Fitting a nanobody to holo-[acyl-carrier-protein] synthase

This site on holo-[acyl-carrier-protein] synthase from Fibrobacterota poses a problem of mixed chemistry. Aromatic and aliphatic side chains, mostly on helices, lie among charges of both signs, so a binder must cover oily surface without stranding a charge. All structures and binding effects here are computed, not measured.

Target: MIKGIGTDVVEIQRIEKMISNYGDLFLKKVFTEQEMAFCNRMAFPAPHFAGRWAAKEAFYKALPVSCQQHSFWKSIEIIPGEDGRKPVVRIIDEKLKEVLKGESVSSVHVSISHERSICTAVVIIE

Starting nanobody: EVQLVESGGGLVQPGGSLRLSCAASGFSVSRFDVAWFRQAPGKEREGVSGIISIVDITYYADSVKGRFTISSDNAKNTVYLQMNSLRPEDTAVYYCARARRSLTGGLNPADYAYWGKGTLVTVSS

The predicted pose of the binder on its target:
Amino acid sequence: MIKGIGTDVVEIQRIEKMISNYGDLFLKKVFTEQEMAFCNRMAFPAPHFAGRWAAKEAFYKALPVSCQQHSFWKSIEIIPGEDGRKPVVRIIDEKLKEVLKGESVSSVHVSISHERSICTAVVIIE
Amino acid sequence: EVQLVESGGGLVQPGGSLRLSCAASGFSVSRFDVAWFRQAPGKEREGVSGIISIVDITYYADSVKGRFTISSDNAKNTVYLQMNSLRPEDTAVYYCARARRSLTGGLNPADYAYWGKGTLVTVSS
């Protein structure tokens, strides 16, 4: 049924500092072009980058241990759902897809929230 | 389990050099930030140098810039600290540490969760 649950909390300022200090060196390592395009359209991009960072960390923590070595930041992307209301996880990396199938994973759920200075994410893998 | 084992400390004269090694296990040094800290007798633990793994950039405390060089060998899962032009004020126990999570951005000890036992460096005539 549920195979894993992961959570992460991140200070938005921590993401802001990485962007300010390293720019695309940081952004292109962590986020896909689609994720960067979405976040950069927002009035305040940093909370949206931070939310996706937290989601990617929560995803890593939610993975079966056998799958963790195949998960990198860009192995997944966090995109708006079809109606734009709820983020969804898209698995990009083919090896990660393969090992998740081997663990009988059928779905990945994510929820992202933020308040002032922090973002939080929860990931459930079933 | 996560482990960090420091080696290479010793007694050296001012102006001398030492190379410290941090052998890591239970995680990849390419995935998590690893840093060197030091603690002199009667003082608080302070950051020396780190590798920000996500951007593959090295970082140094002002007091050691130009004298110390941090590097990694991912195949050996080992981080090194080359210390040149050593001074008596560099005398301390040197610790290798792994960040609590993948993103640290600095040398704050509170961001580091796993610590080695340390290796003593003494710079004295």

Numbering is sequential along each chain, with no antibody scheme. At the start, binder R31 in CDR1 rests on target Y60 and W73, CDR2 covers the patch around target Y22 and F26, and CDR3 reaches target R14 and W53. Each design alters the baseline, the best binder so far, and substitutions always refer to the binder.

1. Q: In which direction, if any, does S30R move binding? A: Upward, in the prediction. In CDR1, S30 has no steady target contact, whereas arginine lies against target F72, probably because it is long enough to reach the ring. S30R enters the baseline.

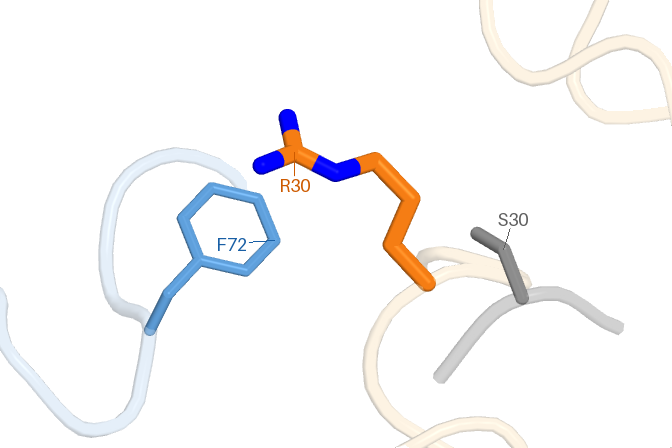
S30R beside target F72, with the old side chain gray, the new one orange and target residues blue. These views use one predicted model apiece and draw its polar contacts as dashes; only those that persist from model to model count as bonds in the text.

2. Q: True or false: L103V changes binding very little. A: True, as modelled. This CDR3 leucine presses on target R14, M18 and W53. Valine keeps the latter two and meets R14 through a backbone hydrogen bond, so a smaller nonpolar group seems sufficient. The baseline retains leucine.

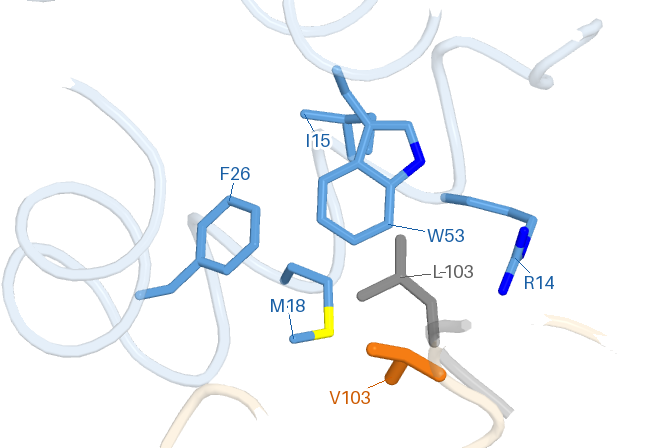
L103V with target R14, M18 and W53.

3. Q: With I54V+T104D, would the binder hold on more firmly? A: Yes, more firmly, by prediction. In CDR2, V54 keeps target F26, W53 and W73 but gives up K29 and V30. In CDR3, where T104 has no lasting contact, aspartate forms a salt bridge with target R14. That pairing is a plausible cause, though this design cannot separate the substitutions. Both are carried forward.

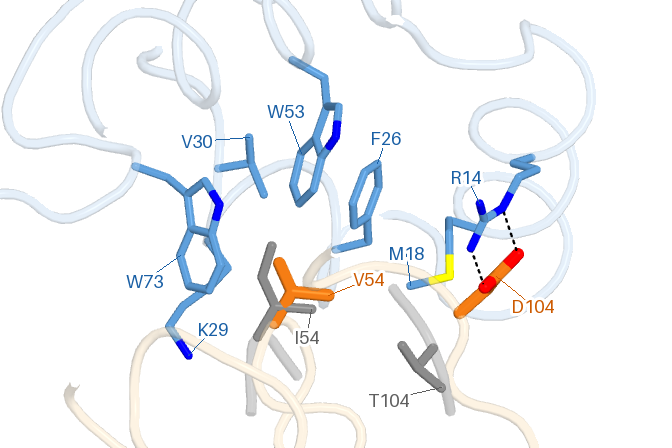
I54V+T104D with target R14, F26, W53 and W73.

4. Q: Suppose V55Y is introduced. What happens to binding? A: It is predicted to weaken greatly. V55 in CDR2 nestles against target Y22, L25 and F26; with tyrosine, no reliable placement of the binder emerges. The ring may be too bulky there. Valine stays.

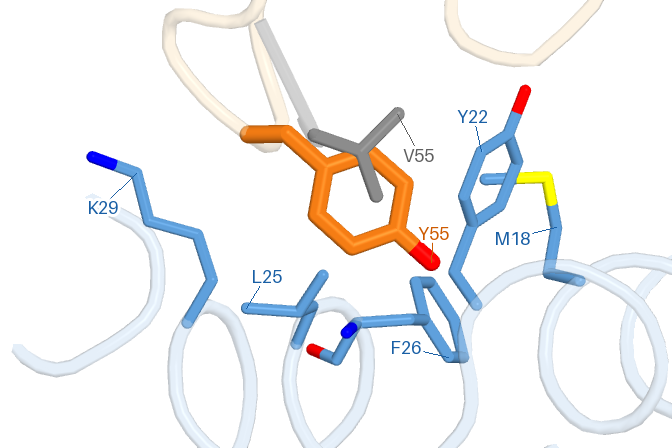
V55Y near target Y22, L25 and F26.

5. Q: Will R31K+D56N let the binder engage more strongly? A: No, computed binding is far weaker. In the baseline, R31 pairs with target E57 and touches Y60, F72 and W73, while D56 in CDR2 pairs with target K29. The variant's position is too uncertain to read contacts, and either substitution could be responsible. Neither is kept.

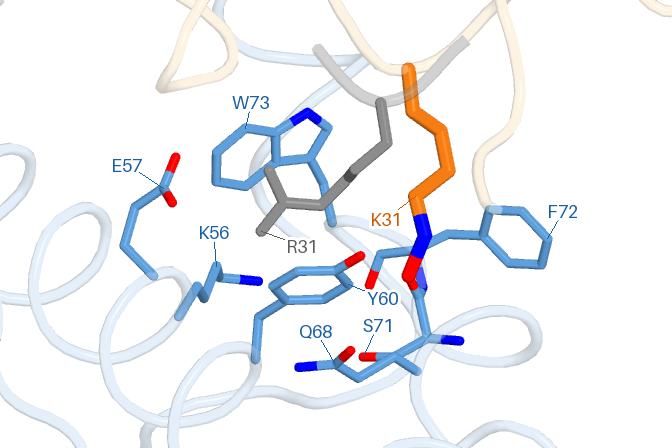
R31K with target E57, Y60, F72 and W73.

6. Q: Which way, if at all, does D104Q shift binding? A: Downward; predicted binding deteriorates. Neutral glutamine only grazes target R14, so the salt bridge disappears, and binder L103 also loses its hold on R14. New backbone hydrogen bonds elsewhere do not compensate. This suggests that the negative charge matters, and D104 remains.

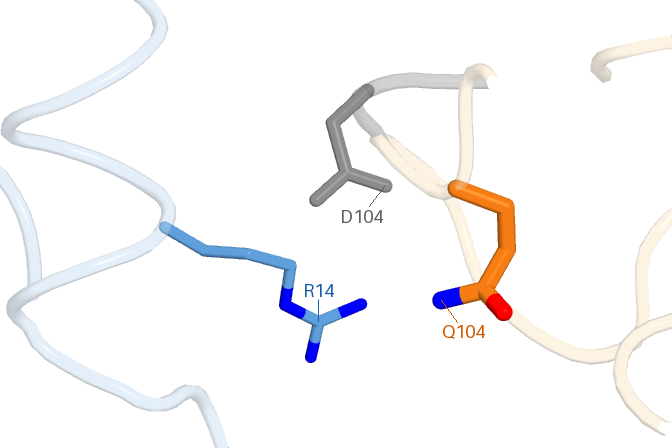
D104Q beside target R14, with the old binder laid onto the new pose.

7. Q: True or false: R31K+V55I makes little difference. A: False; modelled binding deteriorates sharply. The substitutions alter the partners of target E57 and of the Y22, L25 and F26 patch, and no trustworthy complex results. Suspicion falls on R31K, shared with design 5, but neither design isolates it. The baseline stands.

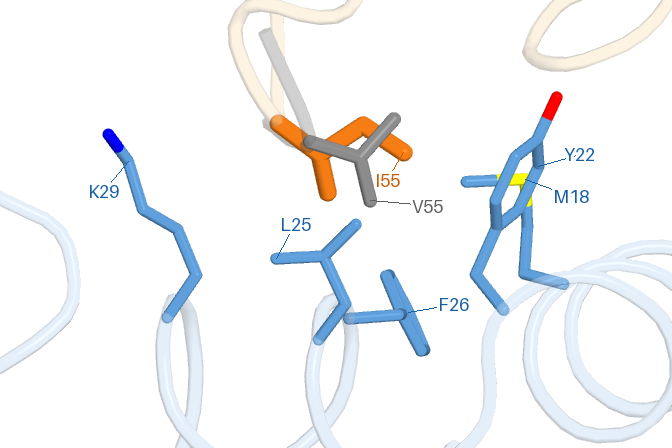
V55I near target Y22, L25 and F26.

8. Q: Would L103S give a firmer hold? A: No, a looser one is predicted. In this baseline, leucine contacts target R14, I15, M18, F26 and W53, and its backbone hydrogen-bonds to R14. Serine keeps only W53, and is probably too small and polar to cover this surface. It is not adopted.

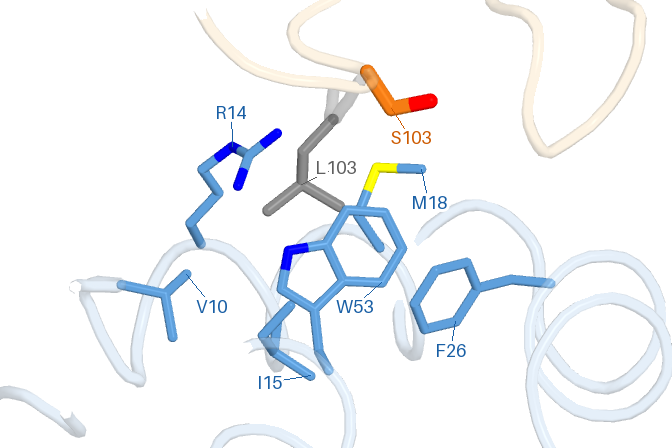
L103S with target R14, I15, M18, F26 and W53.

9. Q: What would R31W do to binding? A: The prediction is a large loss. Tryptophan keeps target Y60, F72 and W73 and adds K56 and S71, but the salt bridge with E57 becomes a hydrogen bond, and binder F32 leaves target Y60. Broader contact apparently cannot replace those interactions. R31 stays.

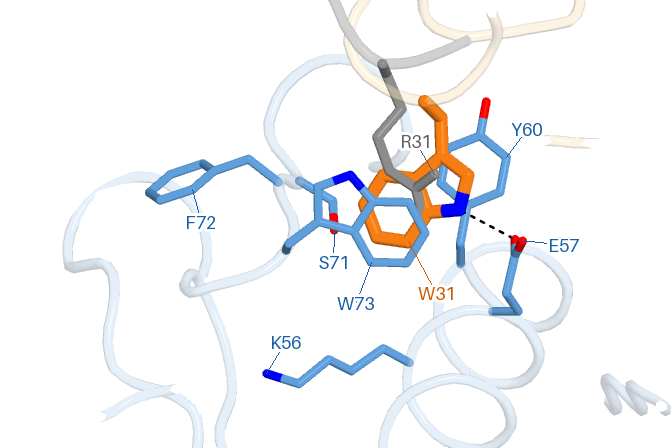
R31W with target K56, E57, Y60, F72 and W73.

10. Q: Does V55L let the binder engage more strongly? A: No, about as strongly in the model. Leucine preserves valine's contacts with target Y22, L25 and F26 and also reaches M18. The patch seems to accept a slightly larger aliphatic group without rewarding it. The baseline is unchanged.

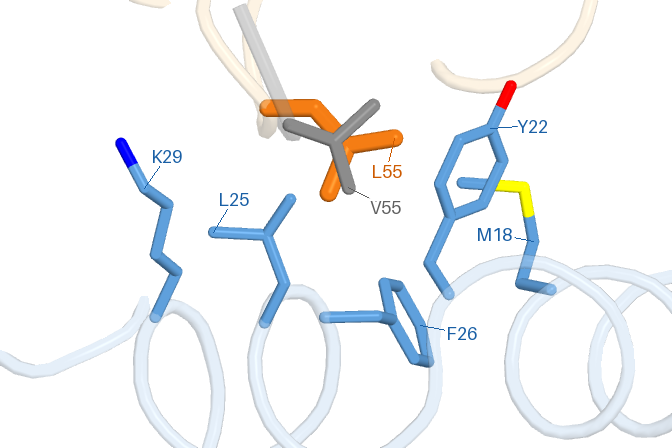
V55L with target M18, Y22, L25 and F26.

11. Q: In which direction, if any, does V55R take binding? A: Steeply downward, as computed. Arginine retains only target Y22, losing L25 and F26. Binder I57 also leaves target Y22, and binder L103 loses its hydrogen bond to target R14. A long, charged side chain likely suits this oily patch poorly. Valine is retained.

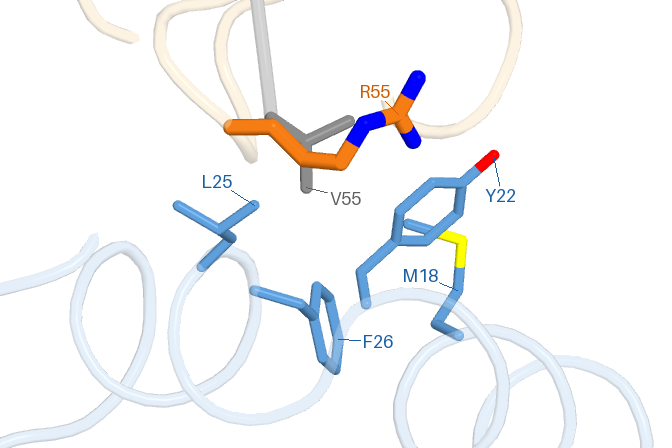
V55R with target Y22, L25 and F26.

12. Q: True or false: R101Y leaves binding nearly unchanged. A: False; predicted binding weakens. R101 in CDR3 sits near the like charge of target R14 but hydrogen-bonds to the backbone of target V9. Tyrosine makes no steady contact, so losing that bond may outweigh any relief from repulsion. Arginine remains.

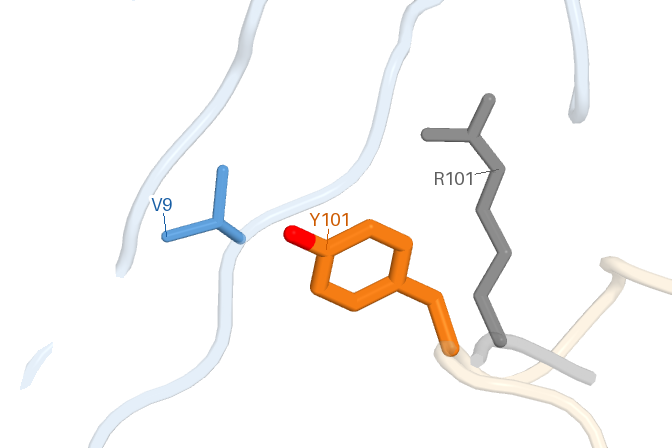
R101Y beside target V9, with the old binder laid onto the new pose.

13. Q: Would S28D tighten the binder's hold? A: No, the expected hold is about the same. S28 in CDR1 just brushes target F72. Aspartate touches the ring more fully but gains no charged partner, which may explain the lack of benefit. Serine stays.

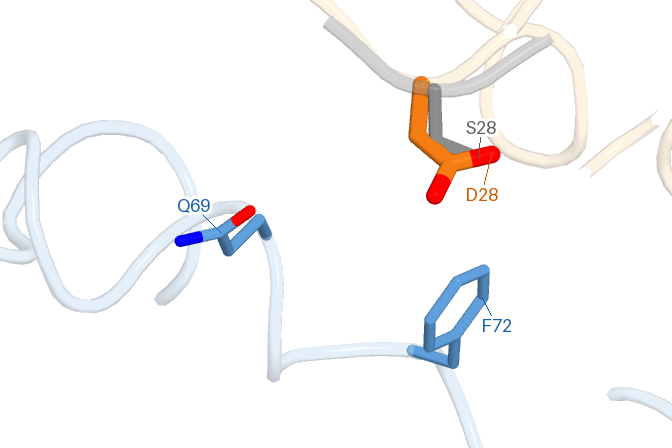
S28D with target Q69 and F72.

14. Q: Suppose L103Y is introduced. What follows? A: Probably little change in modelled binding. Tyrosine keeps its packing on target R14 and W53 and adds V10, while losing I15, M18, F26 and the hydrogen bond to R14. Binder V54 also leaves target W53. Like valine, the ring may offer enough nonpolar surface. Leucine is kept.

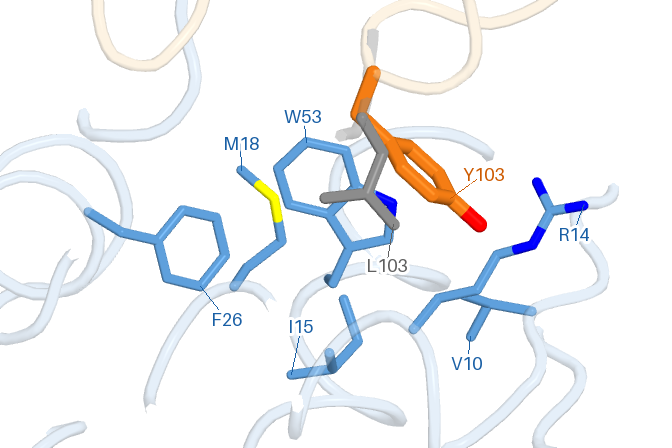
L103Y with target V10, R14, M18 and W53.

15. Q: Will F32D make the binder engage more strongly? A: No, far less strongly, by prediction. F32 in CDR1 rests on target Y60, whereas aspartate finds no steady partner. The binder shifts, its R30 and R31 lose target F72, and R31 also loses Y60. The phenylalanine may brace the whole loop, and it stays.

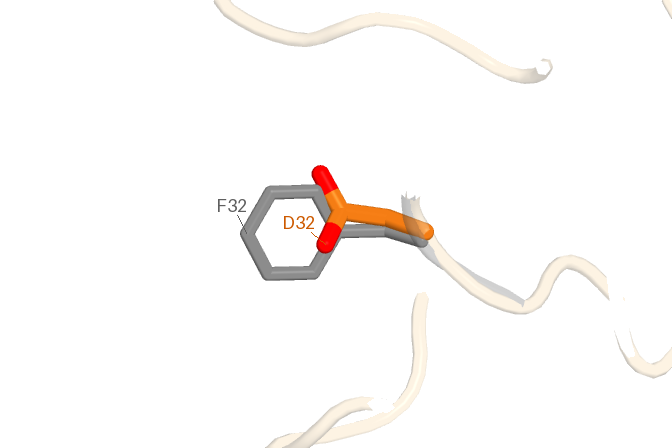
F32D, with the old binder laid onto the new pose and no target residue close enough to draw.

16. Q: Which way, if at all, does I52K move binding? A: Upward; computed binding improves. I52 in CDR2 only skims target M18 and Y22, while lysine settles against Y22. Its long, flexible chain probably reaches the ring more easily. I52K joins the baseline.

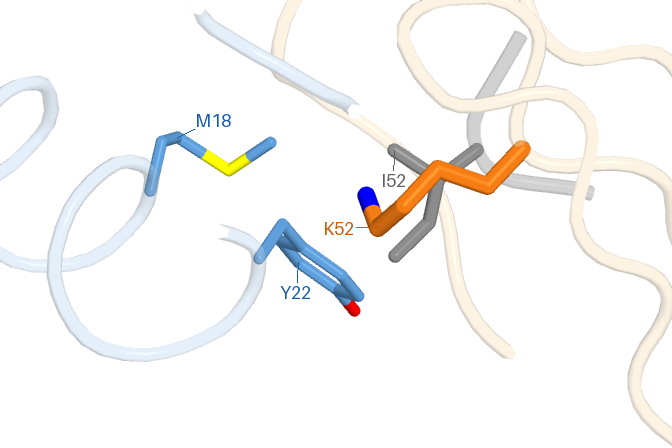
I52K with target M18 and Y22.

The best design overall carries S30R+I52K+I54V+T104D. It is predicted to bind far better than the starting nanobody, with a confidently modelled interface.

Final nanobody: EVQLVESGGGLVQPGGSLRLSCAASGFSVRRFDVAWFRQAPGKEREGVSGIKSVVDITYYADSVKGRFTISSDNAKNTVYLQMNSLRPEDTAVYYCARARRSLDGGLNPADYAYWGKGTLVTVSS

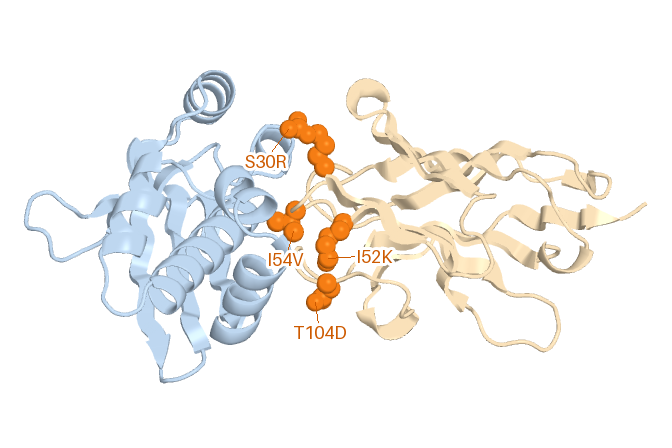
The whole final complex, with the target pale blue, the binder pale orange and side chains that differ from the start as orange spheres.

What does this target want? In CDR1, the predictions favor R30 reaching target F72, R31 pairing with target E57 among the aromatic rings, and F32 against target Y60.

In CDR2, they favor K52 on target Y22 and valine or leucine at position 55 for the oily patch. V54 covers target F26, W53 and W73, and D56 pairs with target K29, though neither position is tested alone.

In CDR3, they favor nonpolar surface at position 103, from leucine, valine or tyrosine, and a negative charge at 104 facing target R14. Arginine beats tyrosine at 101, although its bond to target V9 is absent from the final model.

The largest predicted losses warn against tyrosine or arginine at binder position 55, tryptophan at 31, aspartate at 32 and both combinations containing R31K. Serine at 103 and glutamine at 104 are also disfavored. Extra contact alone does not reliably improve predicted binding, so preserve the salt bridges and nonpolar packing before reaching for more surface.